# Tuning a minibinder against a STAS/SEC14 domain protein

The starting design is a helical minibinder of 63 residues that rests its second and third helices, and the loop between them, on a mostly helical surface. Its target is a STAS/SEC14 domain-containing protein from Ignavibacteria, possibly just one domain of it. Every structure and outcome here is a computed prediction, not a laboratory measurement.

Target sequence: MSYNINYTDEFEYVKAVINGKWPENSAEMHKSILASCKGHAIPKLLIDVEGLEDNPTPLQDFNTIKLMQKLGYEKIHKIAVYDKLKNKNANDIFEGLAFNTNLKMRFFYNEQDALNFLLNK

Starting binder sequence: MTHEELRAELQELAEEVKARSEGGDVSDDASLLVEMVRSYPEIGEDPFSDDELREMIEMLRQA

Computed backbone of the complex, before any changes:
Amino acid sequence: MSYNINYTDEFEYVKAVINGKWPENSAEMHKSILASCKGHAIPKLLIDVEGLEDNPTPLQDFNTIKLMQKLGYEKIHKIAVYDKLKNKNANDIFEGLAFNTNLKMRFFYNEQDALNFLLNK
Amino acid sequence: MTHEELRAELQELAEEVKARSEGGDVSDDASLLVEMVRSYPEIGEDPFSDDELREMIEMLRQA
């Protein structure tokens, strides 16, 4: 029941690649990701979740949004999540919930589209 | 309760809480949970487990 995150500082954004299983409690994961943006004046974040072995449940998605609000993710300028196309239906629901919470998050299924979102105004 | 009965109770509670939220006296957390529940099918296959259904029902009862 474990995951790992590999961080790459691309200077204009931080890339976080997540592999393994989604944890039942994701608080440490999300604190670590937020901390990776420390030192960026205008934080931009690419989260690659293609390597996740399982999908968060709908209740886990709800809890993730509440956790991200609590931790202060609204201060990240743009968040691009790069995922498998098969997850699009669930991700569209997540995007809708995130929009109502002022999280600047979008899901992408092509890495170049994610980078275009992060790096274009 | 069966899965189908739990799903129906969850939907009923979500609609009750939504009606109260339109009156302006429901927490942001409850409103977000209602939005999530209403985004999934009421009838047919859904991604909720029985344990998750029970947890969400309890959350909405306390809303």
């Amino acid at each position: 029941m474990s995951y790992n995150i590999n961080y790459t500082d691309e200077f204009e954004y931080v890339k976080a690649v997540i592999n393994g299983k989604w944890p039942e409690n994701s608080a440490e994961m999300h604190k670590s990701i937020l901390a990776s943006c420390k030192g960026h004046a205008i934080p931009k974040l690419l989260i690659d979740v293609e390597g996740l072995e399982d999908n968060p449940t709908p209740l886990q998605d709800f809890n993730t949004i509440k956790l991200m609000q609590k931790l202060g993710y609204e201060k990240i300028h743009k968040i691009a999540v790069y995922d498998k196309l098969k997850n699009k239906n669930a991700n569209d629901i997540f995007e809708g919930l995130a929009f109502n919470t002022n999280l600047k998050m979008r899901f992408f299924y092509n890495e170049q589209d994610a980078l275009n979102f992060l790096l274009n105004k | 309760m069966t899965h189908e009965e739990l799903r129906a109770e969850l939907q009923e509670l979500a609609e009750e809480v939504k009606a109260r939220s339109e009156g302006g006296d429901v927490s942001d957390d409850a409103s977000l949970l209602v939005e999530m529940v209403r985004s999934y099918p009421e009838i047919g296959e859904d991604p909720f487990s029985d344990d998750e259904l029970r947890e969400m029902i309890e959350m909405l009862r306390q809303a």

Binder helix 2 covers a hydrophobic patch formed by the target's P58, F62, I65, I93 and L97, with polar links to the target's K66 and N100. The binder's loop touches target P58, while helix 3 lies against target T57, L59 and F62. This design is the first running best, and each trial changes the running best and is compared with it.

## Trial 1

Binder M59, in helix 3, rests against the target's F62. What does M59->T do?

It is expected to reduce affinity sharply and is dropped. Threonine makes no lasting contact with the target, although binder M36 now reaches F62. A short side chain branched close to the backbone may suit this helical position poorly.

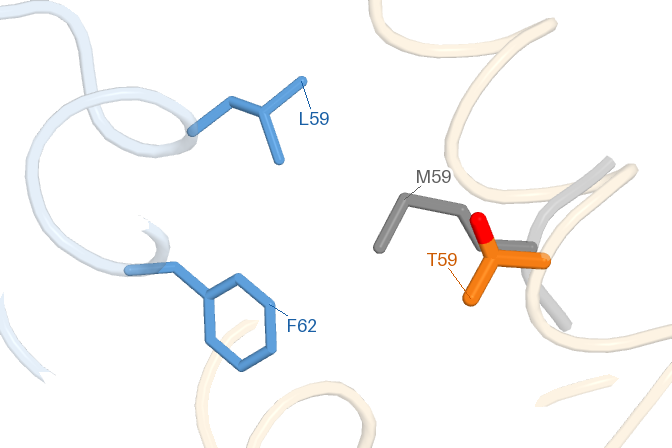
M59->T near target L59 and F62, with the old side chain in gray, the new one in orange and target residues in blue. In every panel, a dashed line is a polar contact in that particular model; only those that persist from model to model count as bonds in the text.

## Trial 2

Binder L32, in helix 2, touches target F62, I65, L97 and T101, and loop residue F48 touches target P58. How do L32->M and F48->Y fare together?

The predicted effect is strongly negative, so neither is kept. M32 loses T101, and binder E35 and S39 leave target L97 and I93. Y48 and binder M36 both gain target L59. Helix 2 may sit less snugly, but neither change can be blamed alone.

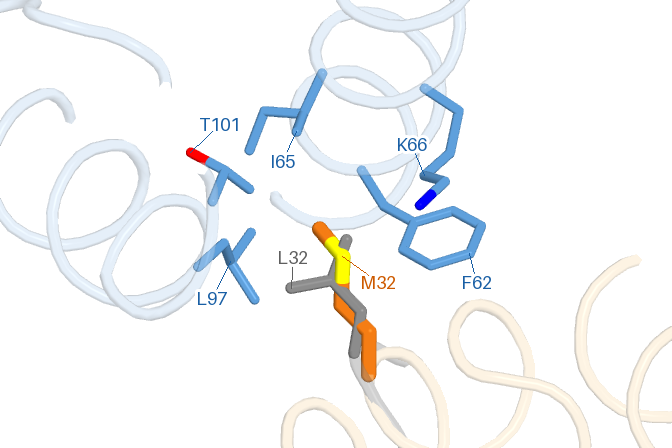
L32->M with target F62, I65, K66, L97 and T101.

## Trial 3

In helix 2, binder D29 forms a salt bridge with target K66, while E35 lies on target L97 and hydrogen-bonds to N100. What follows from D29->E and E35->D?

The pair is predicted to be neutral, and the running best stands. E29 keeps the salt bridge and adds target F62, whereas the shorter D35 only grazes L97 and N100. Binder L32 also loses target T101. Gains may offset losses, or these contacts may matter little.

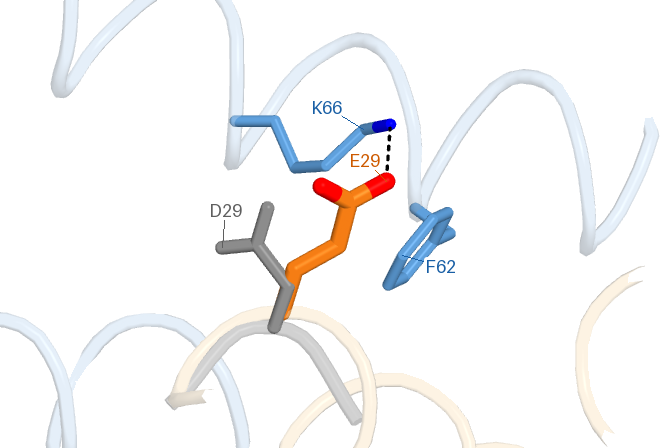
D29->E beside target F62 and K66.

## Trial 4

Binder L32 and its neighbor L33 both touch target F62, and L32 also reaches I65, L97 and T101. What comes of L32->M with L33->F?

Together they are predicted to be deleterious and are set aside. M32 again misses T101, while F33 touches target L59 as well as F62. Losing T101 was tolerated in trial 3, so the contacts offer no clear explanation.

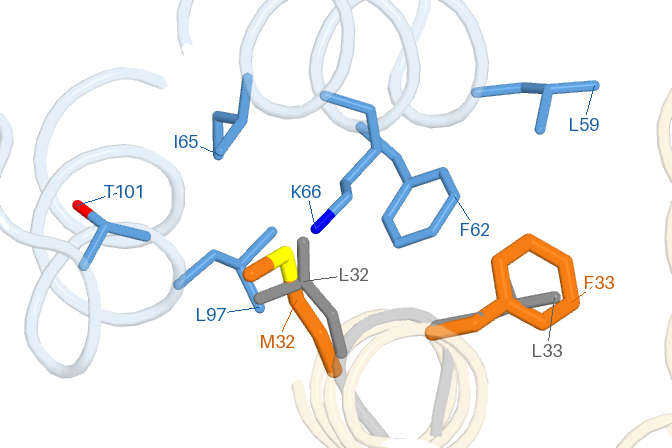
L32->M and L33->F with target L59, F62, I65, K66, L97 and T101.

## Trial 5

Binder L33 has target F62 as its only partner. How does L33->Y do by itself?

This change is expected to reduce affinity greatly and is discarded. The binder can no longer be placed with confidence, so its new contacts are unknown. An aromatic ring may be too bulky here, which would also fit trial 4.

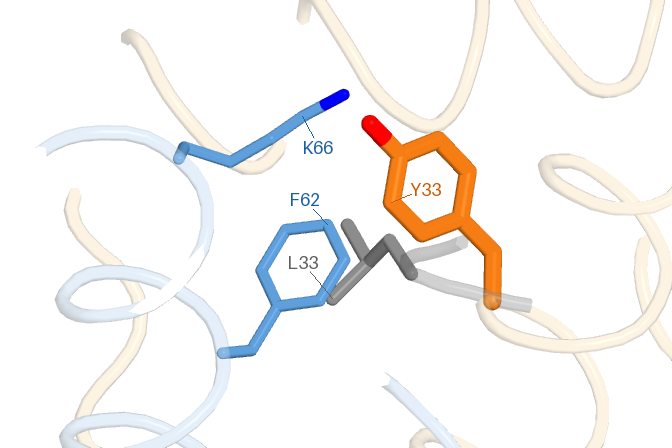
L33->Y near target F62 and K66.

## Trial 6

Binder L32 sits on the hydrophobic patch, and E52 in helix 3 hydrogen-bonds to target T57 while touching T57 and L59. What is the effect of L32->P plus E52->D?

The predicted effect is heavily negative, and the running best is unchanged. No reliable binding arrangement emerges. Proline is the likelier culprit, since it lacks the backbone NH that a helix needs, though the two changes are not separated.

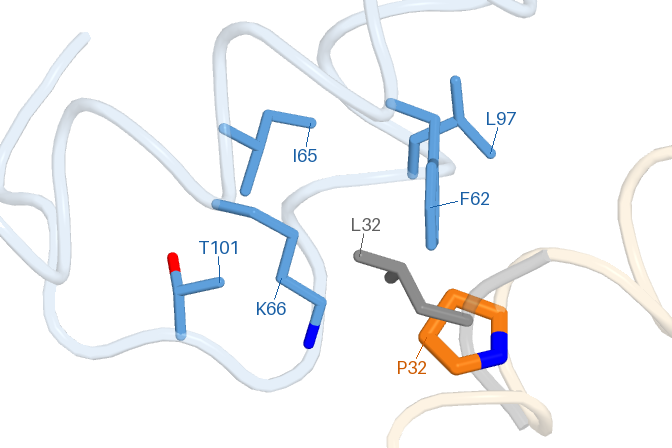
L32->P with target F62, I65, K66, L97 and T101.

## Trial 7

Binder L32 and E35 share target L97, with L32 also on F62, I65 and T101, and E35 bonded to N100. What happens with L32->F and E35->Q?

The combination is predicted to be highly deleterious and is not carried forward. The binder's position becomes uncertain. Phenylalanine could crowd a space that fits leucine, but this trial cannot isolate that effect.

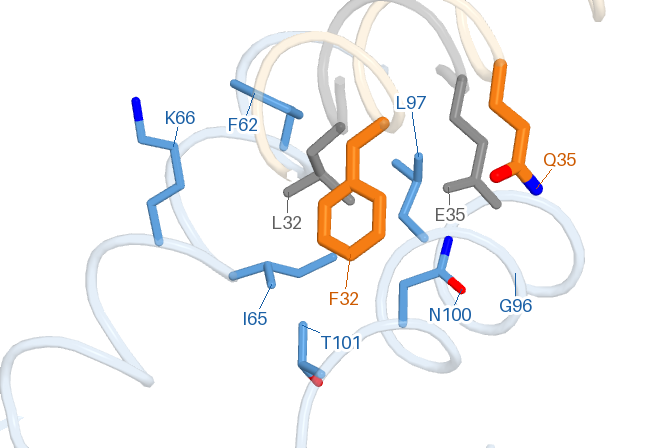
L32->F and E35->Q with target F62, I65, K66, G96, L97, N100 and T101.

## Trial 8

Binder E35 contacts target L97 and N100, and binder M59 contacts target F62. Where do E35->Q and M59->W lead?

They are predicted to be neutral and are not adopted. Q35 keeps both contacts and adds a hydrogen bond to the backbone of target G96, while W59 leaves F62 and merely brushes target K66. Glutamine's tolerance here points toward F32 as the problem in trial 7. It also seems that losing F62 may not fully explain trial 1, unless Q35 compensates here.

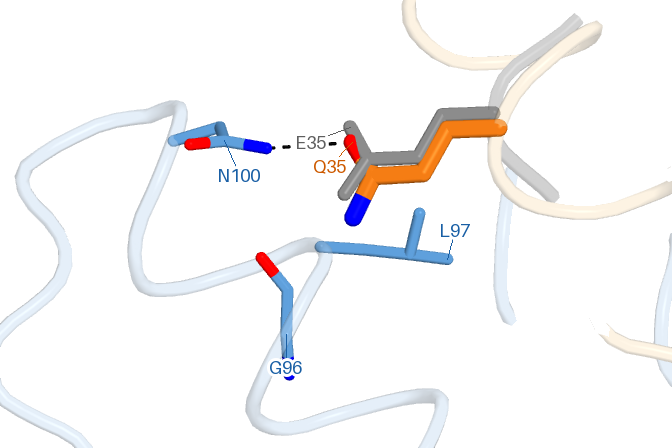
E35->Q beside target G96, L97 and N100.

## Trial 9

Binder E35 and E52 hydrogen-bond to target N100 and T57, respectively, and lean on L97 and L59. What do E35->F and E52->D bring?

The pair is expected to enhance affinity, and both changes enter the running best. F35 trades the N100 bond for packing against target G96 and L97. D52 keeps the T57 bond and the L59 contact, and binder M36 gains target F62. Glycine has no side chain, so G96 plausibly leaves a flat surface for the ring, although the credit belongs to the pair. D52's presence here strengthens the case against proline in trial 6.

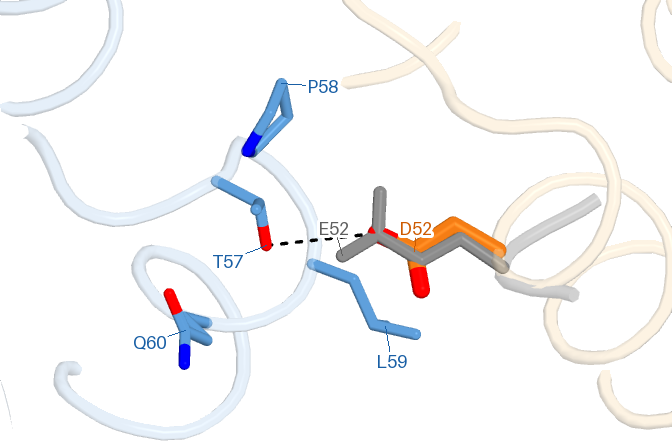
E52->D with target T57, P58, L59 and Q60.

## Trial 10

In helix 3, binder M56 touches target L59 and binder M59 touches target F62. How does the design respond to M56->Y and M59->T?

The predicted effect is severely negative, so both methionines stay. The model finds no trustworthy placement for the binder. M59->T was already costly alone, which leaves the tyrosine's contribution unknown.

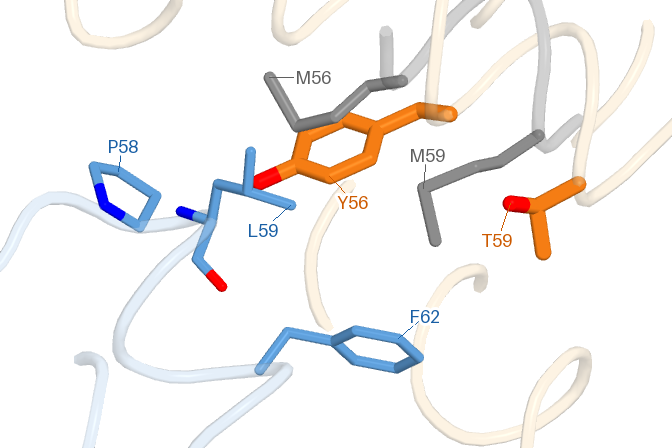
M56->Y and M59->T near target P58, L59 and F62.

## Trial 11

Binder M36, in helix 2, now lies against target P58, F62 and L97. What does M36->Q do?

It is predicted to be beneficial and joins the running best. Q36 gives up F62 but still touches P58 and L97, and it hydrogen-bonds to the backbone of P58. Further along the binder, I43 gains target N89 and I93, and loop residue E45 hydrogen-bonds to N89. Glutamine probably offers enough length to pack plus an amide to satisfy a backbone carbonyl, perhaps settling the binder so that these other contacts form.

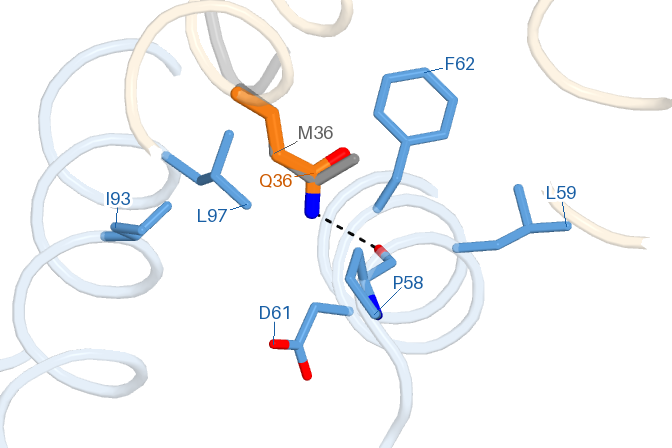
M36->Q with target P58, L59, D61, F62, I93 and L97.

## Trial 12

Binder D29 pairs with target K66, and F35 covers target G96 and L97. What results from D29->E with F35->L?

They are expected to reduce affinity substantially, and neither is retained. E29 touches target F62 and K66, this time without a salt bridge. L35 touches target L97 and N100 but not G96. Either the lost ion pair or the lost ring could be responsible.

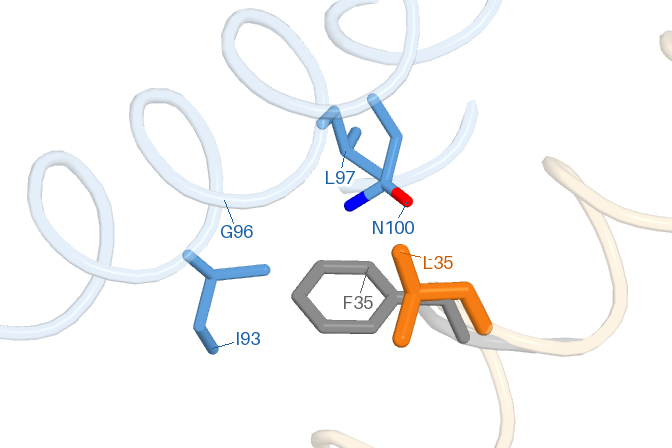
F35->L with target I93, G96, L97 and N100.

## Trial 13

In the running best, binder L32 touches target F62, L97 and T101, while Y40, also in helix 2, touches target P58 and I93. How do L32->E and Y40->F fare?

The pair is predicted to be strongly deleterious and is rejected. No dependable model of the complex results. Burying a carboxylate against the hydrophobic patch is the probable cost, though removing the tyrosine hydroxyl may contribute.

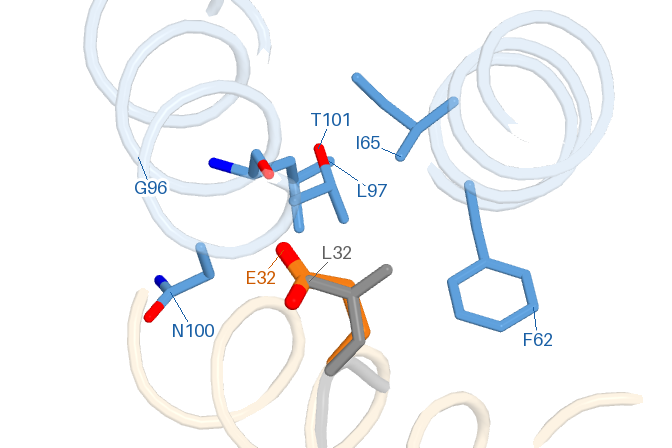
L32->E, with the variant laid onto the earlier design's pose, near target F62, I65, G96, L97, N100 and T101.

## Trial 14

Binder Q36 bonds to the backbone of target P58 and rests on P58 and L97. What is the effect of Q36->K?

A large negative effect is predicted, so glutamine stays. The model cannot settle on where the binder sits. Methionine and glutamine are both uncharged, and lysine's charge may be hard to bury in these largely nonpolar surroundings.

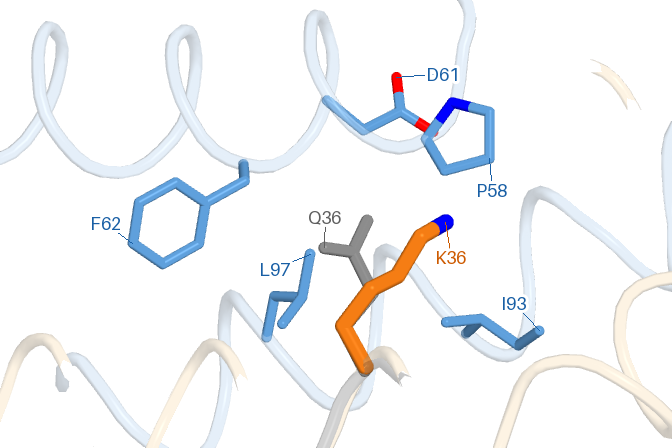
Q36->K, with the variant laid onto the earlier design's pose, near target P58, D61, F62, I93 and L97.

## Trial 15

Binder E45 reaches from the loop to hydrogen-bond with target N89. What follows from E45->N?

It is expected to reduce affinity and is left out. N45 holds no consistent target contact, and binder I43 loses target N89 and I93. Asparagine is probably too short to hold this edge of the interface together.

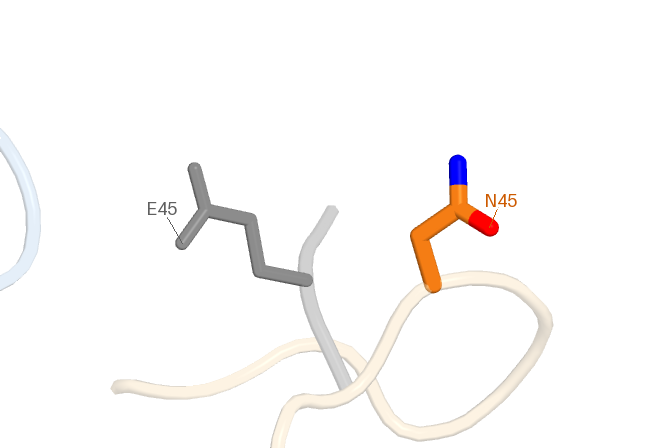
E45->N, with the old binder laid onto the new pose and no target residue close enough to draw.

## Trial 16

Binder Q36 both touches and hydrogen-bonds to target P58, and also contacts L97. What does Q36->N do?

The change is predicted to be deleterious, and the running best stands. N36 keeps the backbone bond and the L97 contact but stops packing against P58. The amide alone seems insufficient without glutamine's extra methylene.

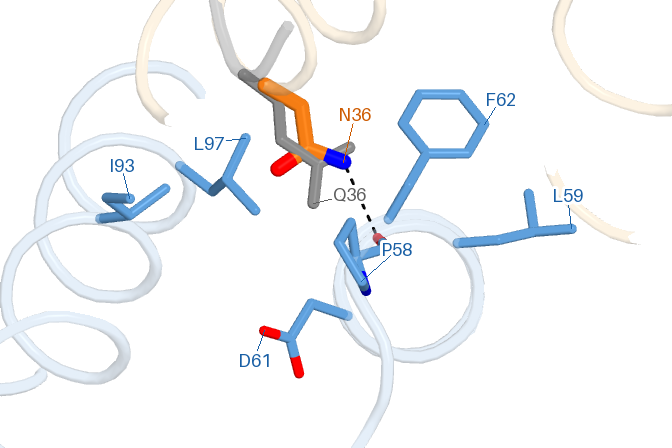
Q36->N with target P58, L59, D61, F62, I93 and L97.

## What does this target want from a binder?

The best design overall comes from trial 11 and carries E35->F, M36->Q and E52->D. Its interface is modelled with confidence, and its predicted binding is far better than that of the start.

Final binder sequence: MTHEELRAELQELAEEVKARSEGGDVSDDASLLVFQVRSYPEIGEDPFSDDDLREMIEMLRQA

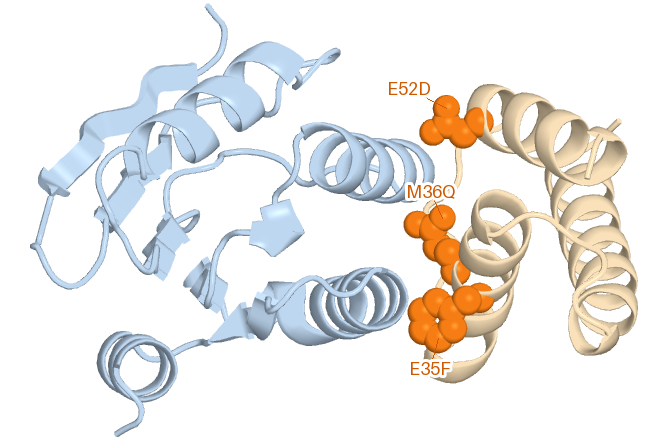
The final complex, with the target in pale blue, the binder in pale orange and side chains that differ from the start as orange spheres.

The predictions favor a hydrophobic center on helix 2, with binder L32 and L33 against target F62, and L32 also on L97. Every variant altering either leucine does worse, though most carry a second change. Binder position 36 does best with glutamine, which is uncharged and both packs on target P58 and bonds to its backbone. Phenylalanine at binder position 35, over target G96 and L97, is favored in combination with D52, which bonds to target T57.

At the edges, the predictions favor binder E45 reaching target N89, with I43 packed alongside. The best design also keeps binder D29 paired with target K66, Y40 on target P58 and I93, and M56 and M59 on target L59 and F62, though only M59 is tested alone.

The clearest things to avoid in the binder are tyrosine at 33, lysine or asparagine at 36, asparagine at 45 and threonine at 59. Proline, a charge or an aromatic ring at 32 also looks unfavorable, on the evidence of paired changes.